# Fitting a helical minibinder to RusA

An exposed tryptophan on a helix, with small nonpolar side chains beside it and arginines around it, poses a mixed chemical problem. A binder has to shelter a greasy surface from water while leaving the nearby charges solvated or paired. Here that surface belonged to the crossover junction endodeoxyribonuclease RusA from Nocardiopsaceae, and its partner was an 89-residue minibinder. Every structure and outcome below came from computational prediction of the interface, not from measurement.

Target sequence: MTTPTTGRTVIVTLPPKLPLLSSNQRPHWATKARRTRLIRDTAAWTTRALREAPMQRAVVTAVVHPKTNRQFDPDNYHPTAKAALDGVVDAGLLPDDDKRHVIRTSYEAGPKTPEGWRFELRIEEVA

Starting binder sequence: DEDDYTFEELEELWKENEVRDILEMFMRRIREEGGDAPAEGRKFYNEMTEQFLEYNLDESDPEQRRIANELRRKFAAELEEIIREFRRQ

Modelled complex:
Amino acid sequence: MTTPTTGRTVIVTLPPKLPLLSSNQRPHWATKARRTRLIRDTAAWTTRALREAPMQRAVVTAVVHPKTNRQFDPDNYHPTAKAALDGVVDAGLLPDDDKRHVIRTSYEAGPKTPEGWRFELRIEEVA
Amino acid sequence: DEDDYTFEELEELWKENEVRDILEMFMRRIREEGGDAPAEGRKFYNEMTEQFLEYNLDESDPEQRRIANELRRKFAAELEEIIREFRRQ
Repeated sequence: MTTPTTGRTVIVTLPPKLPLLSSNQRPHWATKARRTRLIRDTAAWTTRALREAPMQRAVVTAVVHPKTNRQFDPDNYHPTAKAALDGVVDAGLLPDDDKRHVIRTSYEAGPKTPEGWRFELRIEEVA
Repeated sequence: DEDDYTFEELEELWKENEVRDILEMFMRRIREEGGDAPAEGRKFYNEMTEQFLEYNLDESDPEQRRIANELRRKFAAELEEIIREFRRQ
């Protein structure tokens, strides 16, 4: 990536017991809607509590922490990332999640978290 | 099959959801900014609890309304404990 960051990084970490969405799961539509909204609201709550100044442009990395050492594809958590990023926008950290404001979204597997699967957004401000 | 949460599952989700840590972080930052941390914290906590209930329960159903009201009493007690502890800091 050639776009310079300003060095400001905001980490929005979701709780370990929050039921995440993976594209390789097929929950009932009502369950999917409920989990989507819970992820969005929890991300918004966490972002508001950080009280970080708004930014105009960012590079976002979705970091997925497995509970165990089994292999998985972090890209499968894009439905969680979308809901969480909507929450970040709801909280006002970014004006919107379109390409004018979120330059790139990347996915990483993070270190294991024994308390459960955890999801976080690493949001790096871009000039 | 419906994946409705039971009362116990909702209570567990709330307790494990790190909401206490979120509220404490929020209030600490409000205090550092010179604001009224308990007042702002109460408003924020009440917003979080009502959003949580709105998306996990249907209060038009009398049994789910009973569950929601029981959770509200527990949330209110938790809030008072958090505020008391915050003021001792």

Each step made one or more changes to the parent, meaning the best design so far, and was compared with it.

## Around the exposed tryptophan

The first step, N17->E + Q51->Y, was computed to be strongly unfavorable. In the parent, Q51 on binder helix 3 lay against target W45 and hydrogen-bonded to it, while N17 on helix 1 only grazed target P15, L18, T42 and W45. The variant could not be placed reliably on the target. Losing the amide or putting a charge near nonpolar groups could each have hurt.

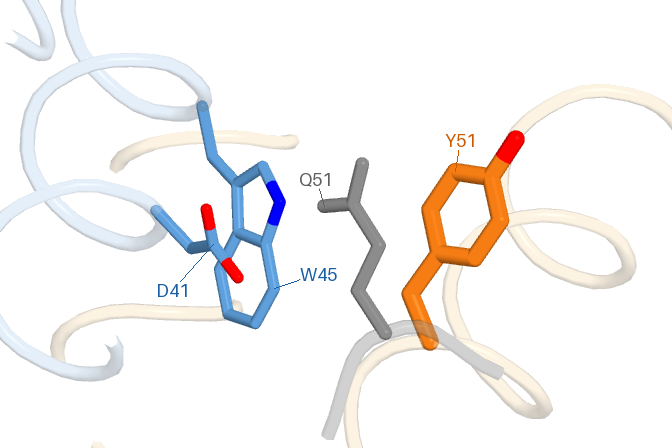
Binder Q51->Y near target D41 and W45, with the old side chain gray, the new one orange and target residues blue. In every panel, a dashed line is a polar contact in that particular model; the text follows the consensus of the predictions, so the two can differ.

I22->T, on helix 2, gave a far poorer predicted binder. Isoleucine had rested against target W45, whereas threonine only brushed W45, T46 and A49. The smaller, more polar side chain probably covered the ring less well, and a new salt bridge from binder E16 to target K17 did not compensate.

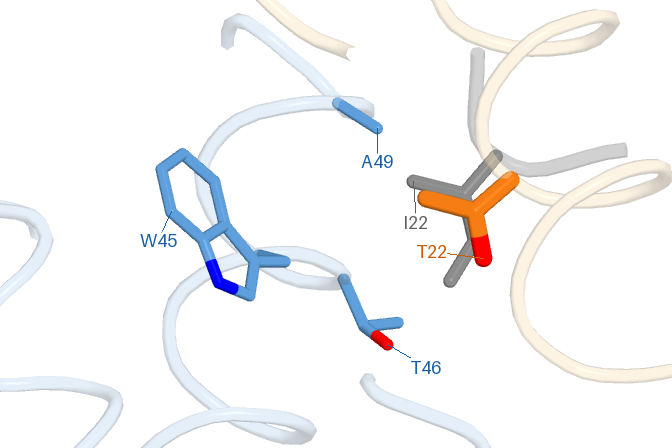
Binder I22->T with target W45, T46 and A49.

I22->V left the design much less likely to bind, by the model, and no dependable complex emerged. Valine keeps isoleucine's branching and nonpolar character but has one carbon fewer, which suggested that reach toward target W45 mattered.

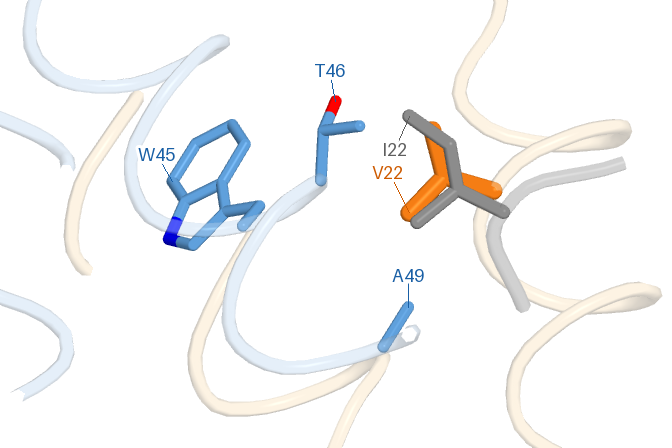
Binder I22->V beside target W45, T46 and A49.

E18->W + F26->E was computed to be highly unfavorable. Binder E18, in a loop, had touched target P15, and F26 on helix 2 had lain against target A49 and R51. The pair added bulk at one site and replaced a ring with a charge at the other. The variant's placement was uncertain, and neither change could be singled out.

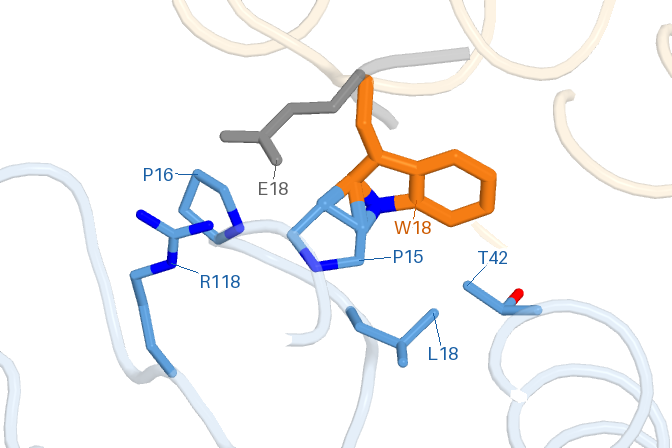
Binder E18->W with target P15, P16, L18, T42 and R118.

E2->K + F44->Y produced a much poorer predicted binder, with no settled position on the target. Binder E2, near the N-terminus, had lacked a steady partner, but F44 on helix 3 had met target W45, R48 and A49. A tyrosine hydroxyl may have been hard to accommodate there, although the accompanying charge reversal could not be excluded.

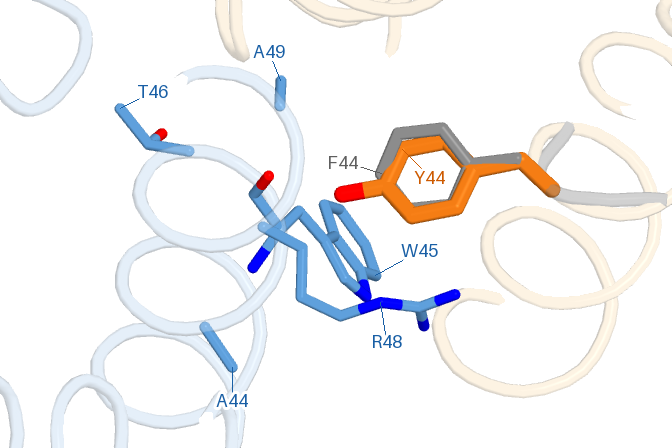
Binder F44->Y near target W45, R48 and A49.

## The N-terminal loop and the nonpolar center

D1->T was computed to be unfavorable. Neither residue at the tip of the binder kept a lasting contact with the target, and binder Y55 gained one with target D41. The contacts did not explain the result.

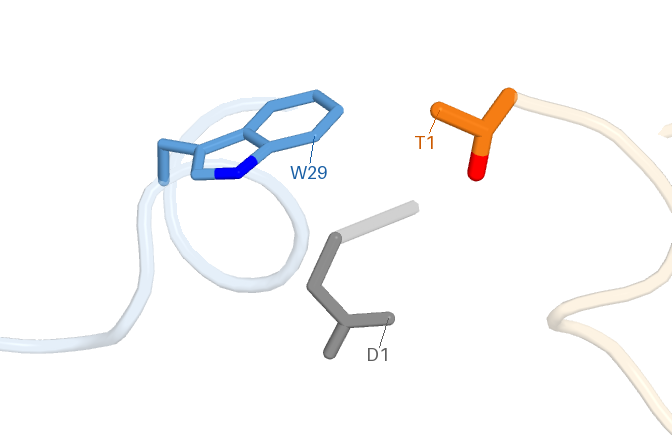
Binder D1->T with target W29.

With D3->Y + I22->F, binding became far less likely, by the model, and the complex was not predicted with confidence. Binder loop residue D3 had had no regular partner, while I22 had sat against target W45. A rigid phenyl ring may have crowded that spot, but this step did not isolate it.

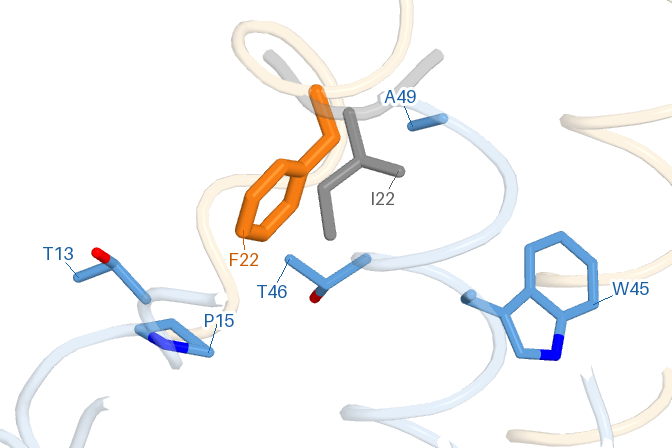
Binder I22->F near target P15, W45, T46 and A49.

F44->I alone gave a far poorer predicted binder, again without a reliable placement. Isoleucine is also nonpolar, so the likely loss was one of shape: a short, branched side chain could hardly span target W45, R48 and A49 as the flat ring had. The starting design remained the parent.

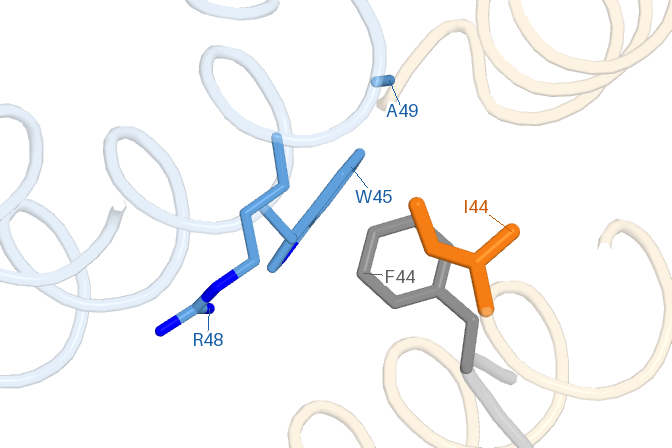
Binder F44->I facing target W45, R48 and A49.

## The rim of the site

E16->N + M25->Q was computed to be favorable. On helix 1, E16 had made no steady contact, whereas N16 leaned on target K17. On helix 2, M25 had covered target A49 and L50, which Q25 only skimmed. Elsewhere, binder N17 settled against target T42, and binder Y55 gained contact with target R34 and a hydrogen bond to the backbone of A33. Binder R29 lost its contact with target L50.

Both new amides suited a partly solvated rim in principle, but the benefit could not be assigned to either. Both were carried forward in the new parent.

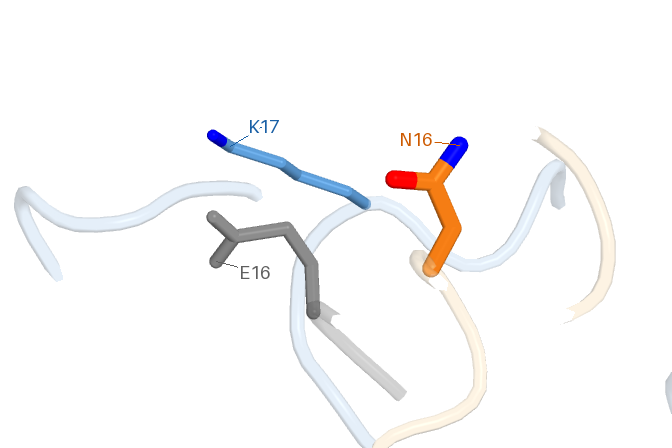
Binder E16->N beside target K17.

Y55->G, on helix 3, yielded a better predicted binder and was kept. Tyrosine had lain against target R34 and R37 and bonded to the A33 backbone, while glycine scarcely reached the arginines. In exchange, binder E54 formed a salt bridge with target R37, binder F52 met target L38, and binder Q25 closed on target A49. Binder Y5 lost a hydrogen bond to target R34, and binder W14 and N17 drew back from target W45 and T42, respectively. Removing the ring may have let helix 3 seat differently, a reminder that a side chain with visible contacts is not necessarily helping.

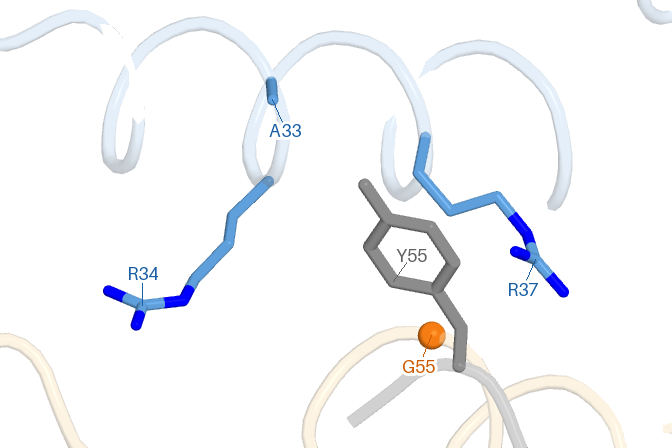
Binder Y55->G with target A33, R34 and R37.

## Helix 2 and the binder's loops

I22->N made the design less likely to bind, by the model. Asparagine touched target A49 instead of W45, and binder V19 also lost its contact with that ring. Binder F44 gained contact with target A49, and binder Q51 with W45, without making up the difference. As with threonine and valine, the probable fault was too little nonpolar surface against the tryptophan.

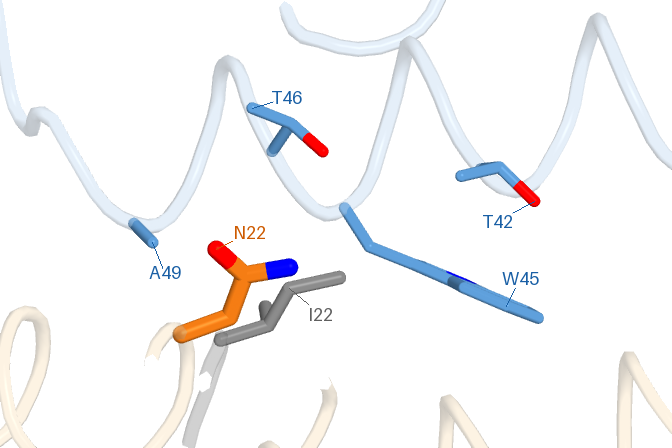
Binder I22->N among target T42, W45, T46 and A49.

E18->D was computed to be about neutral. Glutamate had touched target P15 and P16 and formed a salt bridge with R118, while the shorter aspartate kept only P15. That bridge apparently contributed little, as is common for charge pairs open to water. The parent retained E18.

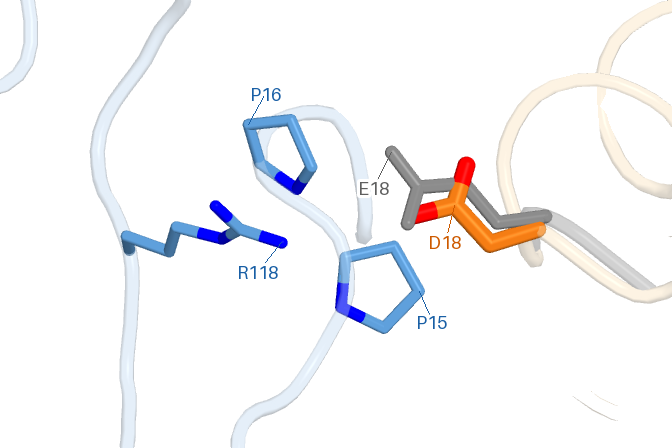
Binder E18->D with target P15, P16 and R118.

D4->E left predicted binding essentially unchanged and was not adopted. Aspartate in this binder loop had made only glancing contact with target R34, and glutamate kept the same charge without finding a steady partner.

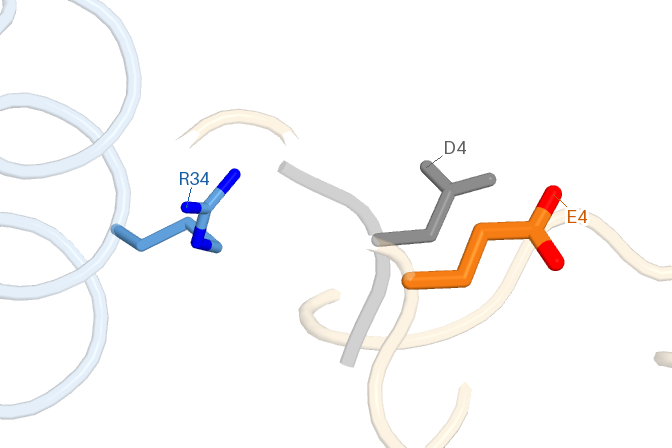
Binder D4->E near target R34.

## Helices 1 and 3 along the target helix

N17->Y + Q25->F gave a much poorer predicted binder. Where N17 had made only light contact, Y17 pressed against target L38, D41, T42 and W45. F25 reached target L50 as well as the A49 that Q25 had touched. Binder F44 and Q51 also gained contact with target A49 and W45, respectively.

However, binder D3 lost a backbone hydrogen bond to target R34, binder N16 left target K17, and binder E18 left target P16. The added rings may have propped the edges of the interface apart, though their separate effects were unknown.

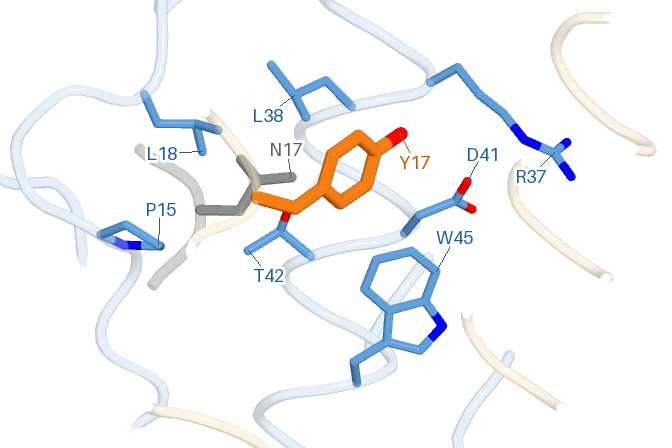
Binder N17->Y near target L38, D41, T42 and W45.

Q51->W was computed to be strongly unfavorable. The binder's hydrogen bond to target W45 gave way to nonpolar contact, while binder V19 lost W45 and binder Q25 lost target A49. Glutamine can accept a hydrogen bond from an indole NH, and a bulky ring probably both removed that pairing and disturbed nearby packing. The earlier variant containing Y51 was consistent with this reading.

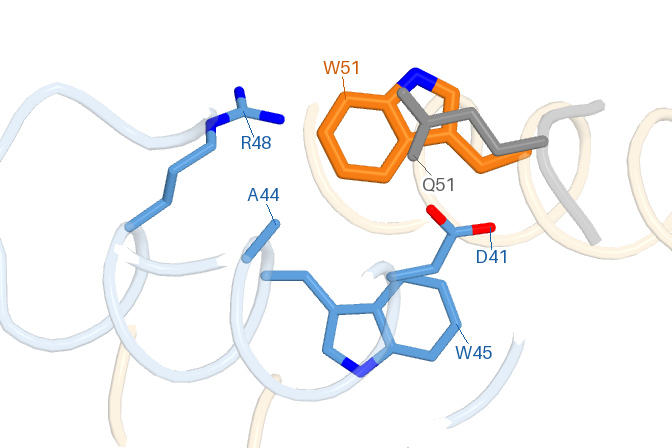
Binder Q51->W with target D41, A44, W45 and R48.

N17->L made the design more likely to bind, by the model, and entered the parent. Asparagine had hovered at the edge of target P15, L18, L38, T42 and W45. Leucine nestled against L38 and W45, and binder W14 regained its contact with W45. This largely nonpolar patch seemed to suit a medium-sized hydrocarbon side chain. The glutamate and tyrosine variants fitted that inference, although each had carried another change.

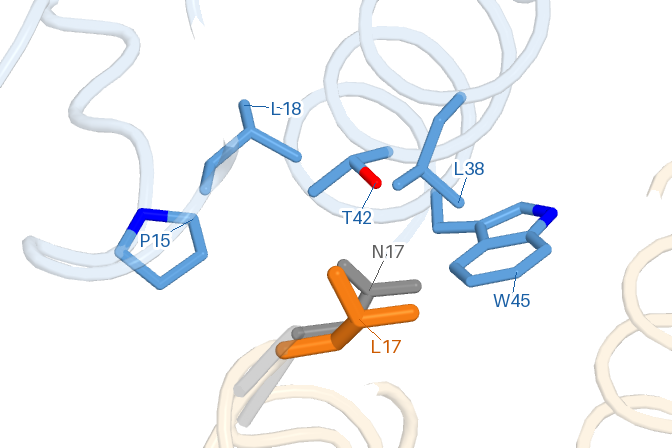
Binder N17->L among target P15, L18, L38, T42 and W45.

F44->I + E50->R resulted in a poorer predicted binder. I44 kept the phenylalanine's contact with target R48 but not with W45, and binder W14 lost W45 too. Binder position 50, also on helix 3, had no steady target contact with either charge. Uncovering the tryptophan was the likelier cause, given the earlier result for F44->I alone.

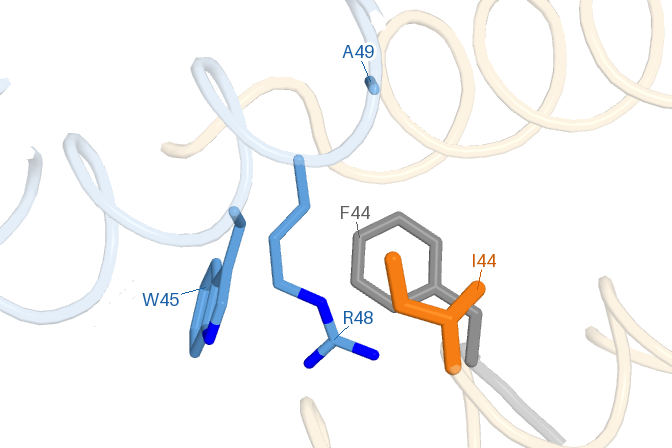
Binder F44->I beside target W45, R48 and A49.

## The whole interface

The best design overall carried E16->N + N17->L + M25->Q + Y55->G. It was a far better predicted binder than the start, with a confidently modelled interface.

Final binder sequence: DEDDYTFEELEELWKNLEVRDILEQFMRRIREEGGDAPAEGRKFYNEMTEQFLEGNLDESDPEQRRIANELRRKFAAELEEIIREFRRQ

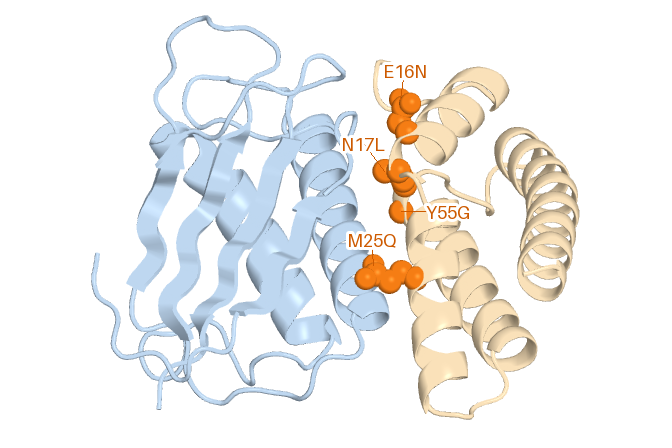
The final complex, with the target pale blue, the binder pale orange and side chains that differ from the start as orange spheres.

Above all, the predictions favored a closely fitted shell around target W45, built from binder W14, L17, V19, I22, F44 and M48. They preferred leucine at 17, isoleucine at 22 and phenylalanine at 44, with glutamine at 51 supplying a hydrogen bond to the ring. Beside this center, binder L13 met target L38, and binder F26 covered target A49 and R51.

Around the edge, binder D3, E33 and E47 paired with target R34, R51 and R48, respectively, although those pairs were not tested individually. Either acid served at binder positions 4 and 18, amides at 16 and 25 were favored together, and glycine was preferred to tyrosine at 55. The predictions argued against smaller or polar side chains at 22, loss of the ring at 44 and a bulky aromatic at 51. On the weaker evidence of paired changes, they also disfavored adding rings at binder positions 17, 18, 22 and 25.